Shaping a minibinder against a VapC family toxin

This site on a bacterial VapC family toxin, from a type II toxin-antitoxin system, posed a problem of mixed chemistry. Nonpolar side chains lay among charged residues and loop backbone, so a binder had to cover the greasy patches without leaving polar groups unsatisfied.

The target sequence: MNILLDTHIILWSAAEEERISKRAIIEIESPANTLWYSPVSVWEILVLAEKGRIQIGPLHEKAVREMFKKLPLKEAALNTEVAVQSRLIDLPHQDPADRFLAATAVVYGFTMLTADKRILEARSFSTMPAVD

The starting 87-residue minibinder: MDKKEYKKQKKIIPILKVFYFLLNFDPEKLLKFLEEQVAKSGNPKGPEILKKIRKLLERIDDDDGYDEALEEIFSDEDFDDIFDNDQ

All structures and binding effects here were computed, and only experiments could confirm them. The binder used mainly its first helix, with support from its fourth. Each candidate was made from, and compared with, the best design so far, called the reference.

The first candidate changed isoleucine 12 to leucine and was predicted to be tolerated, with no gain, so the reference stayed. On the first helix, leucine kept the contacts with target Pro72 and Leu73 and added Leu71, while binder Lys8 and Ile13 lost some packing.

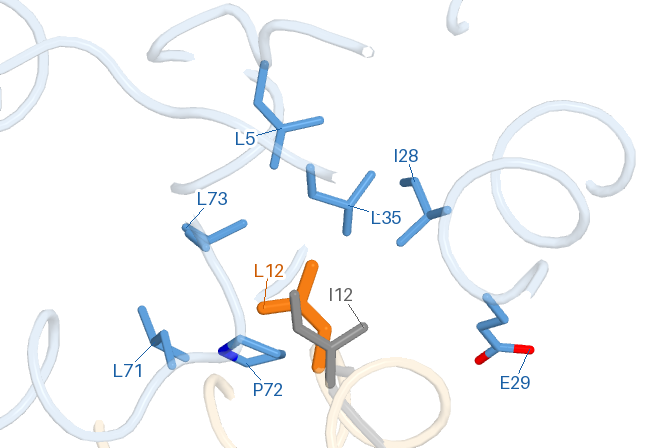
Isoleucine 12 to leucine near target Leu71, Pro72 and Leu73, with the old side chain gray, the new one orange and target residues blue. Here and below, any dashes link polar atoms that lie close in one sampled model; the text follows the consensus of the predictions, so the two can differ.

Combining methionine 1 to glutamine, leucine 23 to phenylalanine and asparagine 24 to aspartate was predicted to be very damaging. Binder Leu23 had rested against target Ile56 and Ala63, and binder Asn24 against target Gln55. Extra bulk or charge may have fitted poorly there, but this candidate could not be placed reliably.

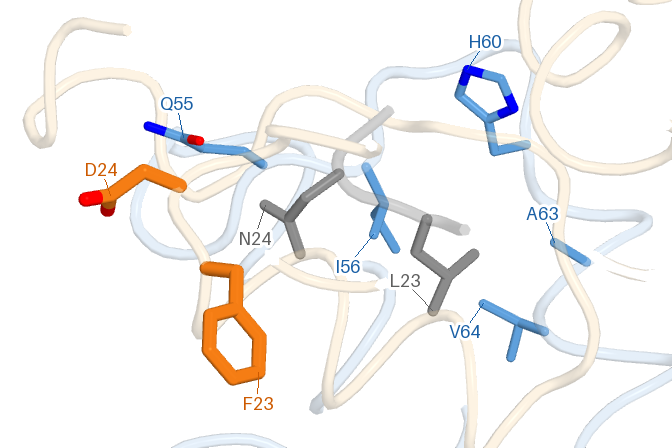
Leucine 23 to phenylalanine and asparagine 24 to aspartate, overlaid on the reference pose near target Gln55, Ile56 and Ala63.

With lysine 10 to isoleucine, isoleucine 12 to glutamine and phenylalanine 19 to methionine, the candidate was expected to be a much weaker binder. The original residues had met target Pro31, the Pro72 loop and the Met67 helix, respectively. No dependable binding arrangement emerged. Placing polar glutamine against a nonpolar patch was one possible cause.

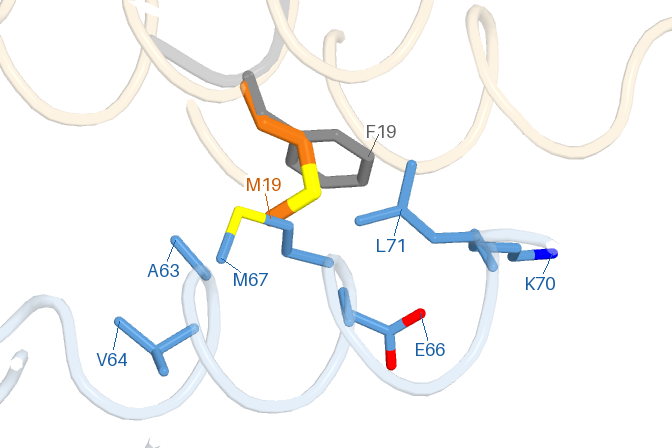
Phenylalanine 19 to methionine, overlaid on the reference pose near target Glu66, Met67 and Lys70.

After asparagine 24 to threonine, tyrosine 66 to phenylalanine and leucine 70 to isoleucine, the modelled interface improved greatly, and all three were carried forward. On the fourth helix, Tyr66 had only grazed target Ala63, whereas Phe66 lay against target Leu59, Lys62 and Ala63. Binder Thr24 stayed on target Gln55, while Ile70 gave up leucine's contact with target Ala63. Losing the hydroxyl plausibly made the ring easier to bury, although the gain could only be credited to the set.

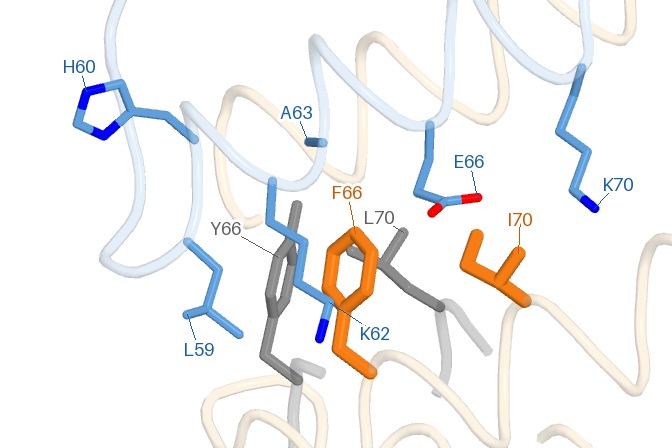
Tyrosine 66 to phenylalanine and leucine 70 to isoleucine near target Leu59, Lys62 and Ala63.

Changing leucine 16 to phenylalanine was expected to give a stronger binder, and this became the reference. From the first helix, leucine had touched target Ala14 and Leu71. The ring kept both and also reached target Ile10 and Ser13, suggesting that it filled space leucine had left empty.

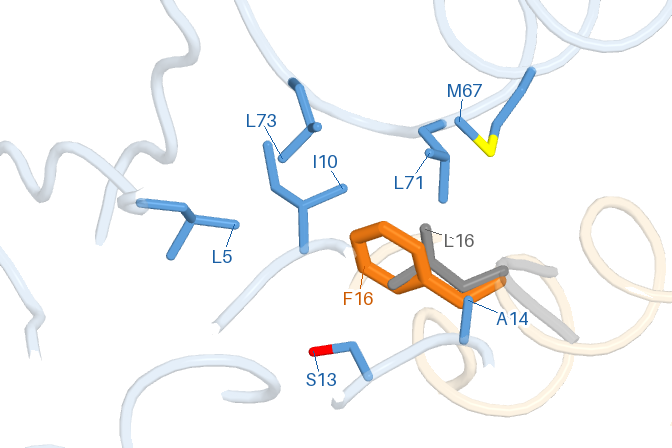
Leucine 16 to phenylalanine among target Ile10, Ser13, Ala14 and Leu71.

Isoleucine 12 to leucine, made on this reference, was predicted to be very damaging. Isoleucine by now contacted target Ile28, Glu29, Leu71 and Pro72, of which leucine retained only Ile28 and Pro72. The same mutation had been neutral earlier, so the intervening mutations had apparently made side-chain shape more important here.

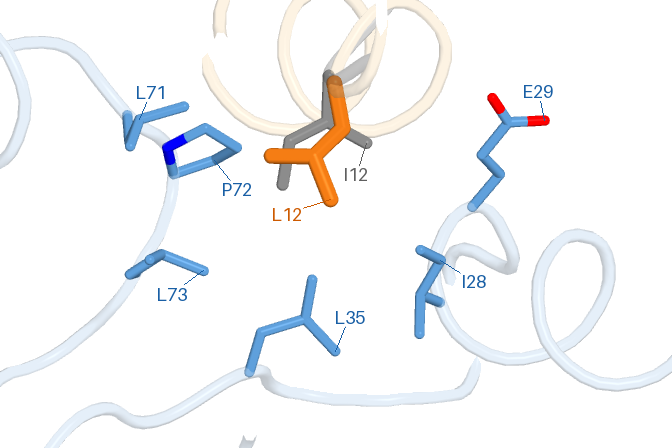
Isoleucine 12 to leucine beside target Ile28, Glu29, Leu71 and Pro72.

Lysine 8 to tyrosine, leucine 22 to isoleucine and leucine 23 to aspartate together gave what was expected to be a far weaker binder. In the reference, Lys8 had leaned on target Pro72, and Leu23 had touched target His60 and made a backbone hydrogen bond with target Gly57. Burying a carboxylate at position 23 may have been costly, but the complex was too uncertain to tell.

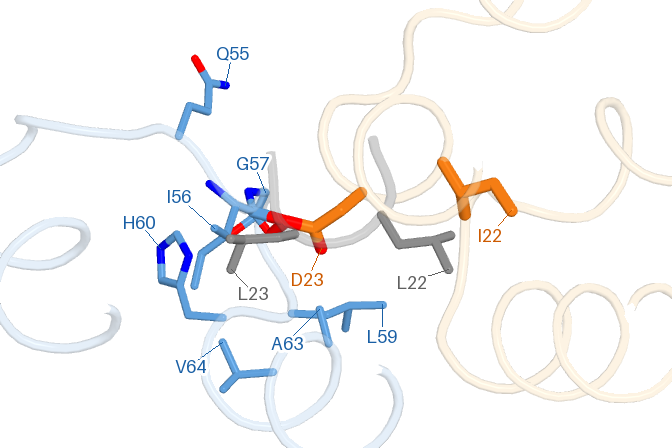
Leucine 22 to isoleucine and leucine 23 to aspartate, overlaid on the reference pose near target Gly57 and His60.

With phenylalanine 66 to leucine, the modelled interface deteriorated. Leucine still reached target Leu59 and Lys62 but lost Ala63, and a backbone hydrogen bond between binder Asp63 and target Lys62 disappeared. This patch seemed to suit a broad ring without a hydroxyl.

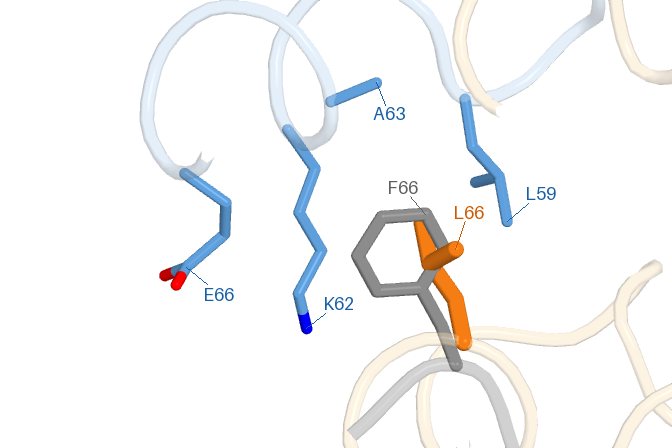
Phenylalanine 66 to leucine against target Leu59, Lys62 and Ala63.

Mutating isoleucine 12 to tyrosine was predicted to be severely damaging. The ring gained target Leu5, Leu35 and Leu73 and lost Glu29, while binder Gln9 lost its packing against target Leu35 and Pro72. Tyrosine may have crowded its neighbour or buried its hydroxyl unfavorably, so touching more residues did not mean a better fit.

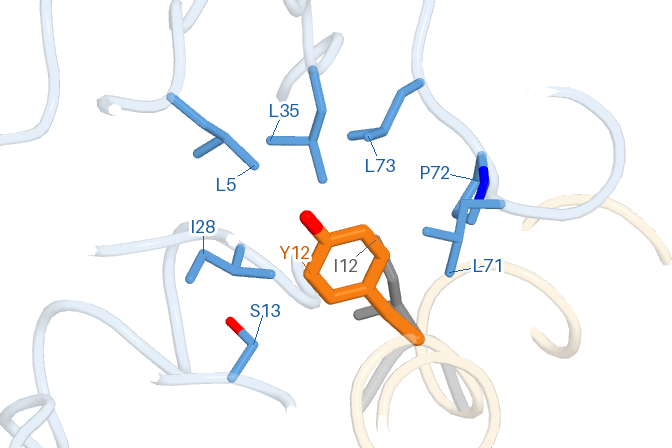
Isoleucine 12 to tyrosine among target Leu5, Ile28, Leu35 and Leu73.

The candidate carrying phenylalanine 25 to glycine, aspartate 61 to glutamate and aspartate 67 to asparagine was expected to be a much weaker binder. Glycine removed a loop side chain that had covered target Gly57 and Pro58, and neutral asparagine gave up the salt bridge to target Lys62. Either loss could have mattered, whereas binder Asp61 had made only glancing contact.

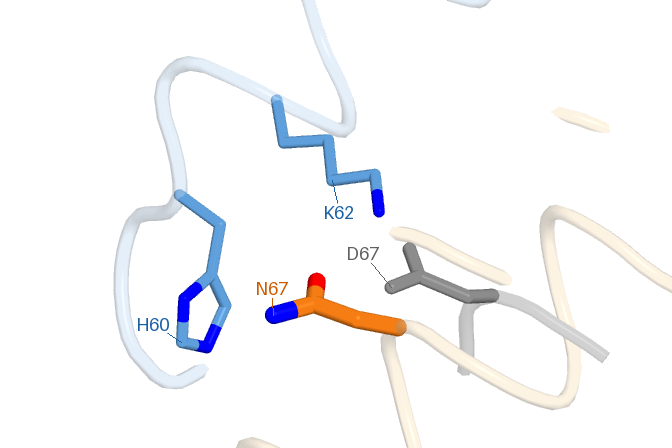
Aspartate 67 to asparagine near target His60 and Lys62, with the reference binder overlaid on the new pose.

Isoleucine 15 to tryptophan made the modelled interface deteriorate. The large indole contacted only target Leu71, as isoleucine had. Nearby, binder Ile12 exchanged target Ile28 and Glu29 for Leu73, suggesting that the bulk disturbed the seating of the first helix.

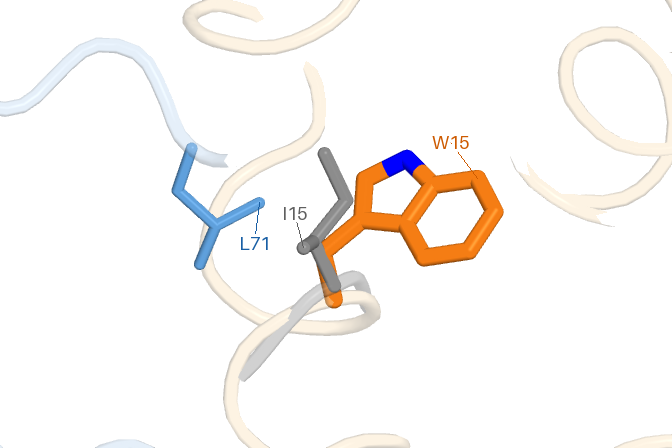
Isoleucine 15 to tryptophan beside target Leu71.

Phenylalanine 19 to leucine was predicted to be highly damaging. Leucine kept target Met67 and Lys70 and traded Glu66 for Leu71. That modest exchange did not explain so large a loss, though a flat ring may have covered these long side chains better.

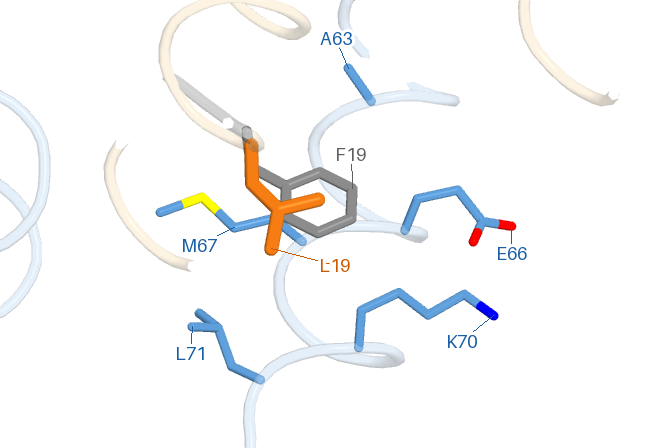
Phenylalanine 19 to leucine near target Glu66, Met67, Lys70 and Leu71.

Under glutamine 9 to arginine, aspartate 63 to glutamate and isoleucine 73 to serine, the modelled interface deteriorated sharply. Arginine preserved the hydrogen bonds to the backbone of target Ile28, Ser30 and Asn33 but exchanged Pro72 for Pro31. Binder residue 63 lost its hold on target Lys62. Binder residue 73 had no lasting target contact in either form, so serine might have affected the binder's own packing. These effects could not be separated.

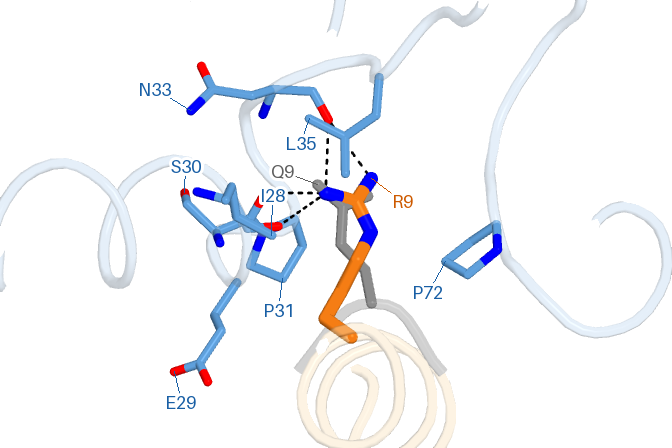
Glutamine 9 to arginine beside target Ile28, Ser30, Pro31 and Asn33.

Leucine 23 to isoleucine was predicted to be advantageous and entered the reference. The backbone hydrogen bond to target Gly57 survived, while the side chain moved from target His60 to Ala63, Val64 and Met67. With size unchanged, the different branching probably directed it into a more nonpolar patch.

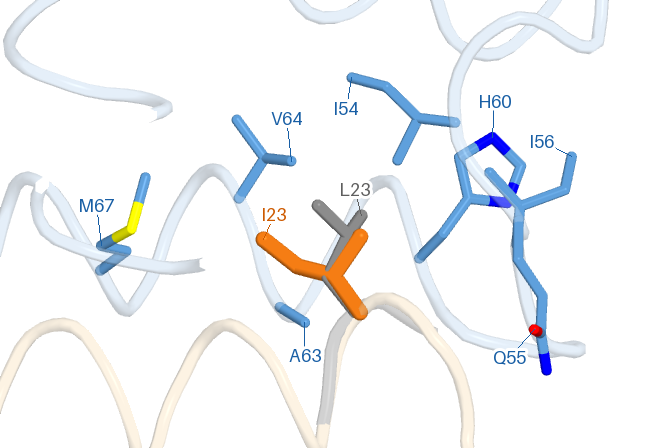
Leucine 23 to isoleucine among target His60, Ala63, Val64 and Met67.

Aspartate 63 to glutamate alone was predicted to be tolerated, without benefit, and was not kept. This fourth-helix residue lost its salt bridge and backbone hydrogen bond with target Lys62 and touched target Leu59 instead. Those polar links appeared dispensable, perhaps because binder Asp67 also paired with that lysine. This hinted that the mutations at binder positions 9 or 73 had caused the earlier loss, although the reference had since changed.

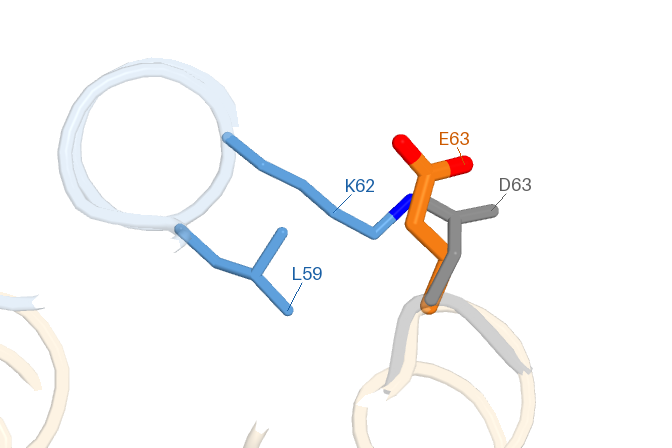
Aspartate 63 to glutamate near target Leu59 and Lys62.

Methionine 1 to arginine, isoleucine 12 to valine and tyrosine 20 to phenylalanine were together expected to yield a weaker binder. Arginine added a hydrogen bond to the backbone of target Pro31, and the ring at position 20 stayed on target Ala14 and Ala15. Valine gained target Leu35 but lost Glu29 and Leu71, and binder Gln9 lost its hydrogen bond to target Asn33. The shorter valine was a plausible cause, but was not tested alone.

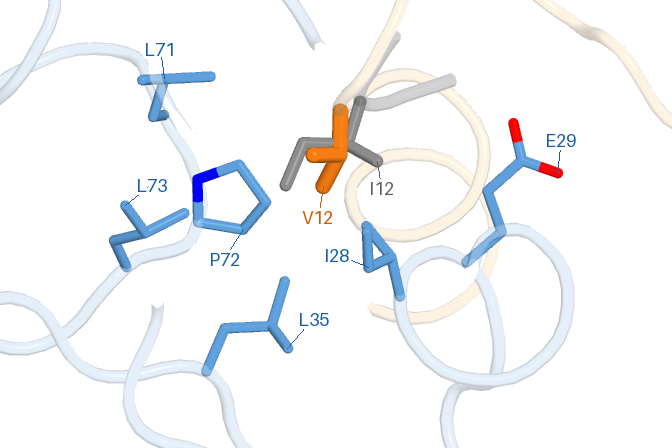
Isoleucine 12 to valine near target Ile28, Leu35, Leu71 and Pro72.

The best design overall carried asparagine 24 to threonine, tyrosine 66 to phenylalanine, leucine 70 to isoleucine, leucine 16 to phenylalanine and leucine 23 to isoleucine. Its interface was modelled with confidence, and it was expected to be a much stronger binder than the start.

Its sequence: MDKKEYKKQKKIIPIFKVFYFLITFDPEKLLKFLEEQVAKSGNPKGPEILKKIRKLLERIDDDDGFDEAIEEIFSDEDFDDIFDNDQ

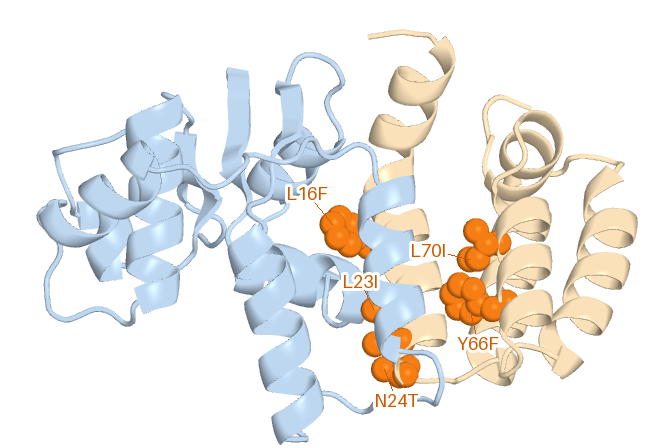
The final complex, with the target pale blue, the binder pale orange and the mutated side chains as orange spheres.

The predictions favored a closely fitted nonpolar face on the binder's first helix: isoleucine at 12 against target Ile28 and Pro72, phenylalanine at 16 reaching target Ile10, phenylalanine at 19 over target Met67, and isoleucine at 23 toward target Val64. On the fourth helix, they favored phenylalanine at 66 against target Leu59 and Ala63. The best models also kept Gln9 bonded to the target backbone, Phe25 on target Pro58 and Asp67 paired with target Lys62, though none was tested alone. The predictions argued against large aromatics at binder positions 12 and 15, against leucine at 19, at 66 and (in the improved interface) at 12, and less certainly against polar side chains at 12 or 23.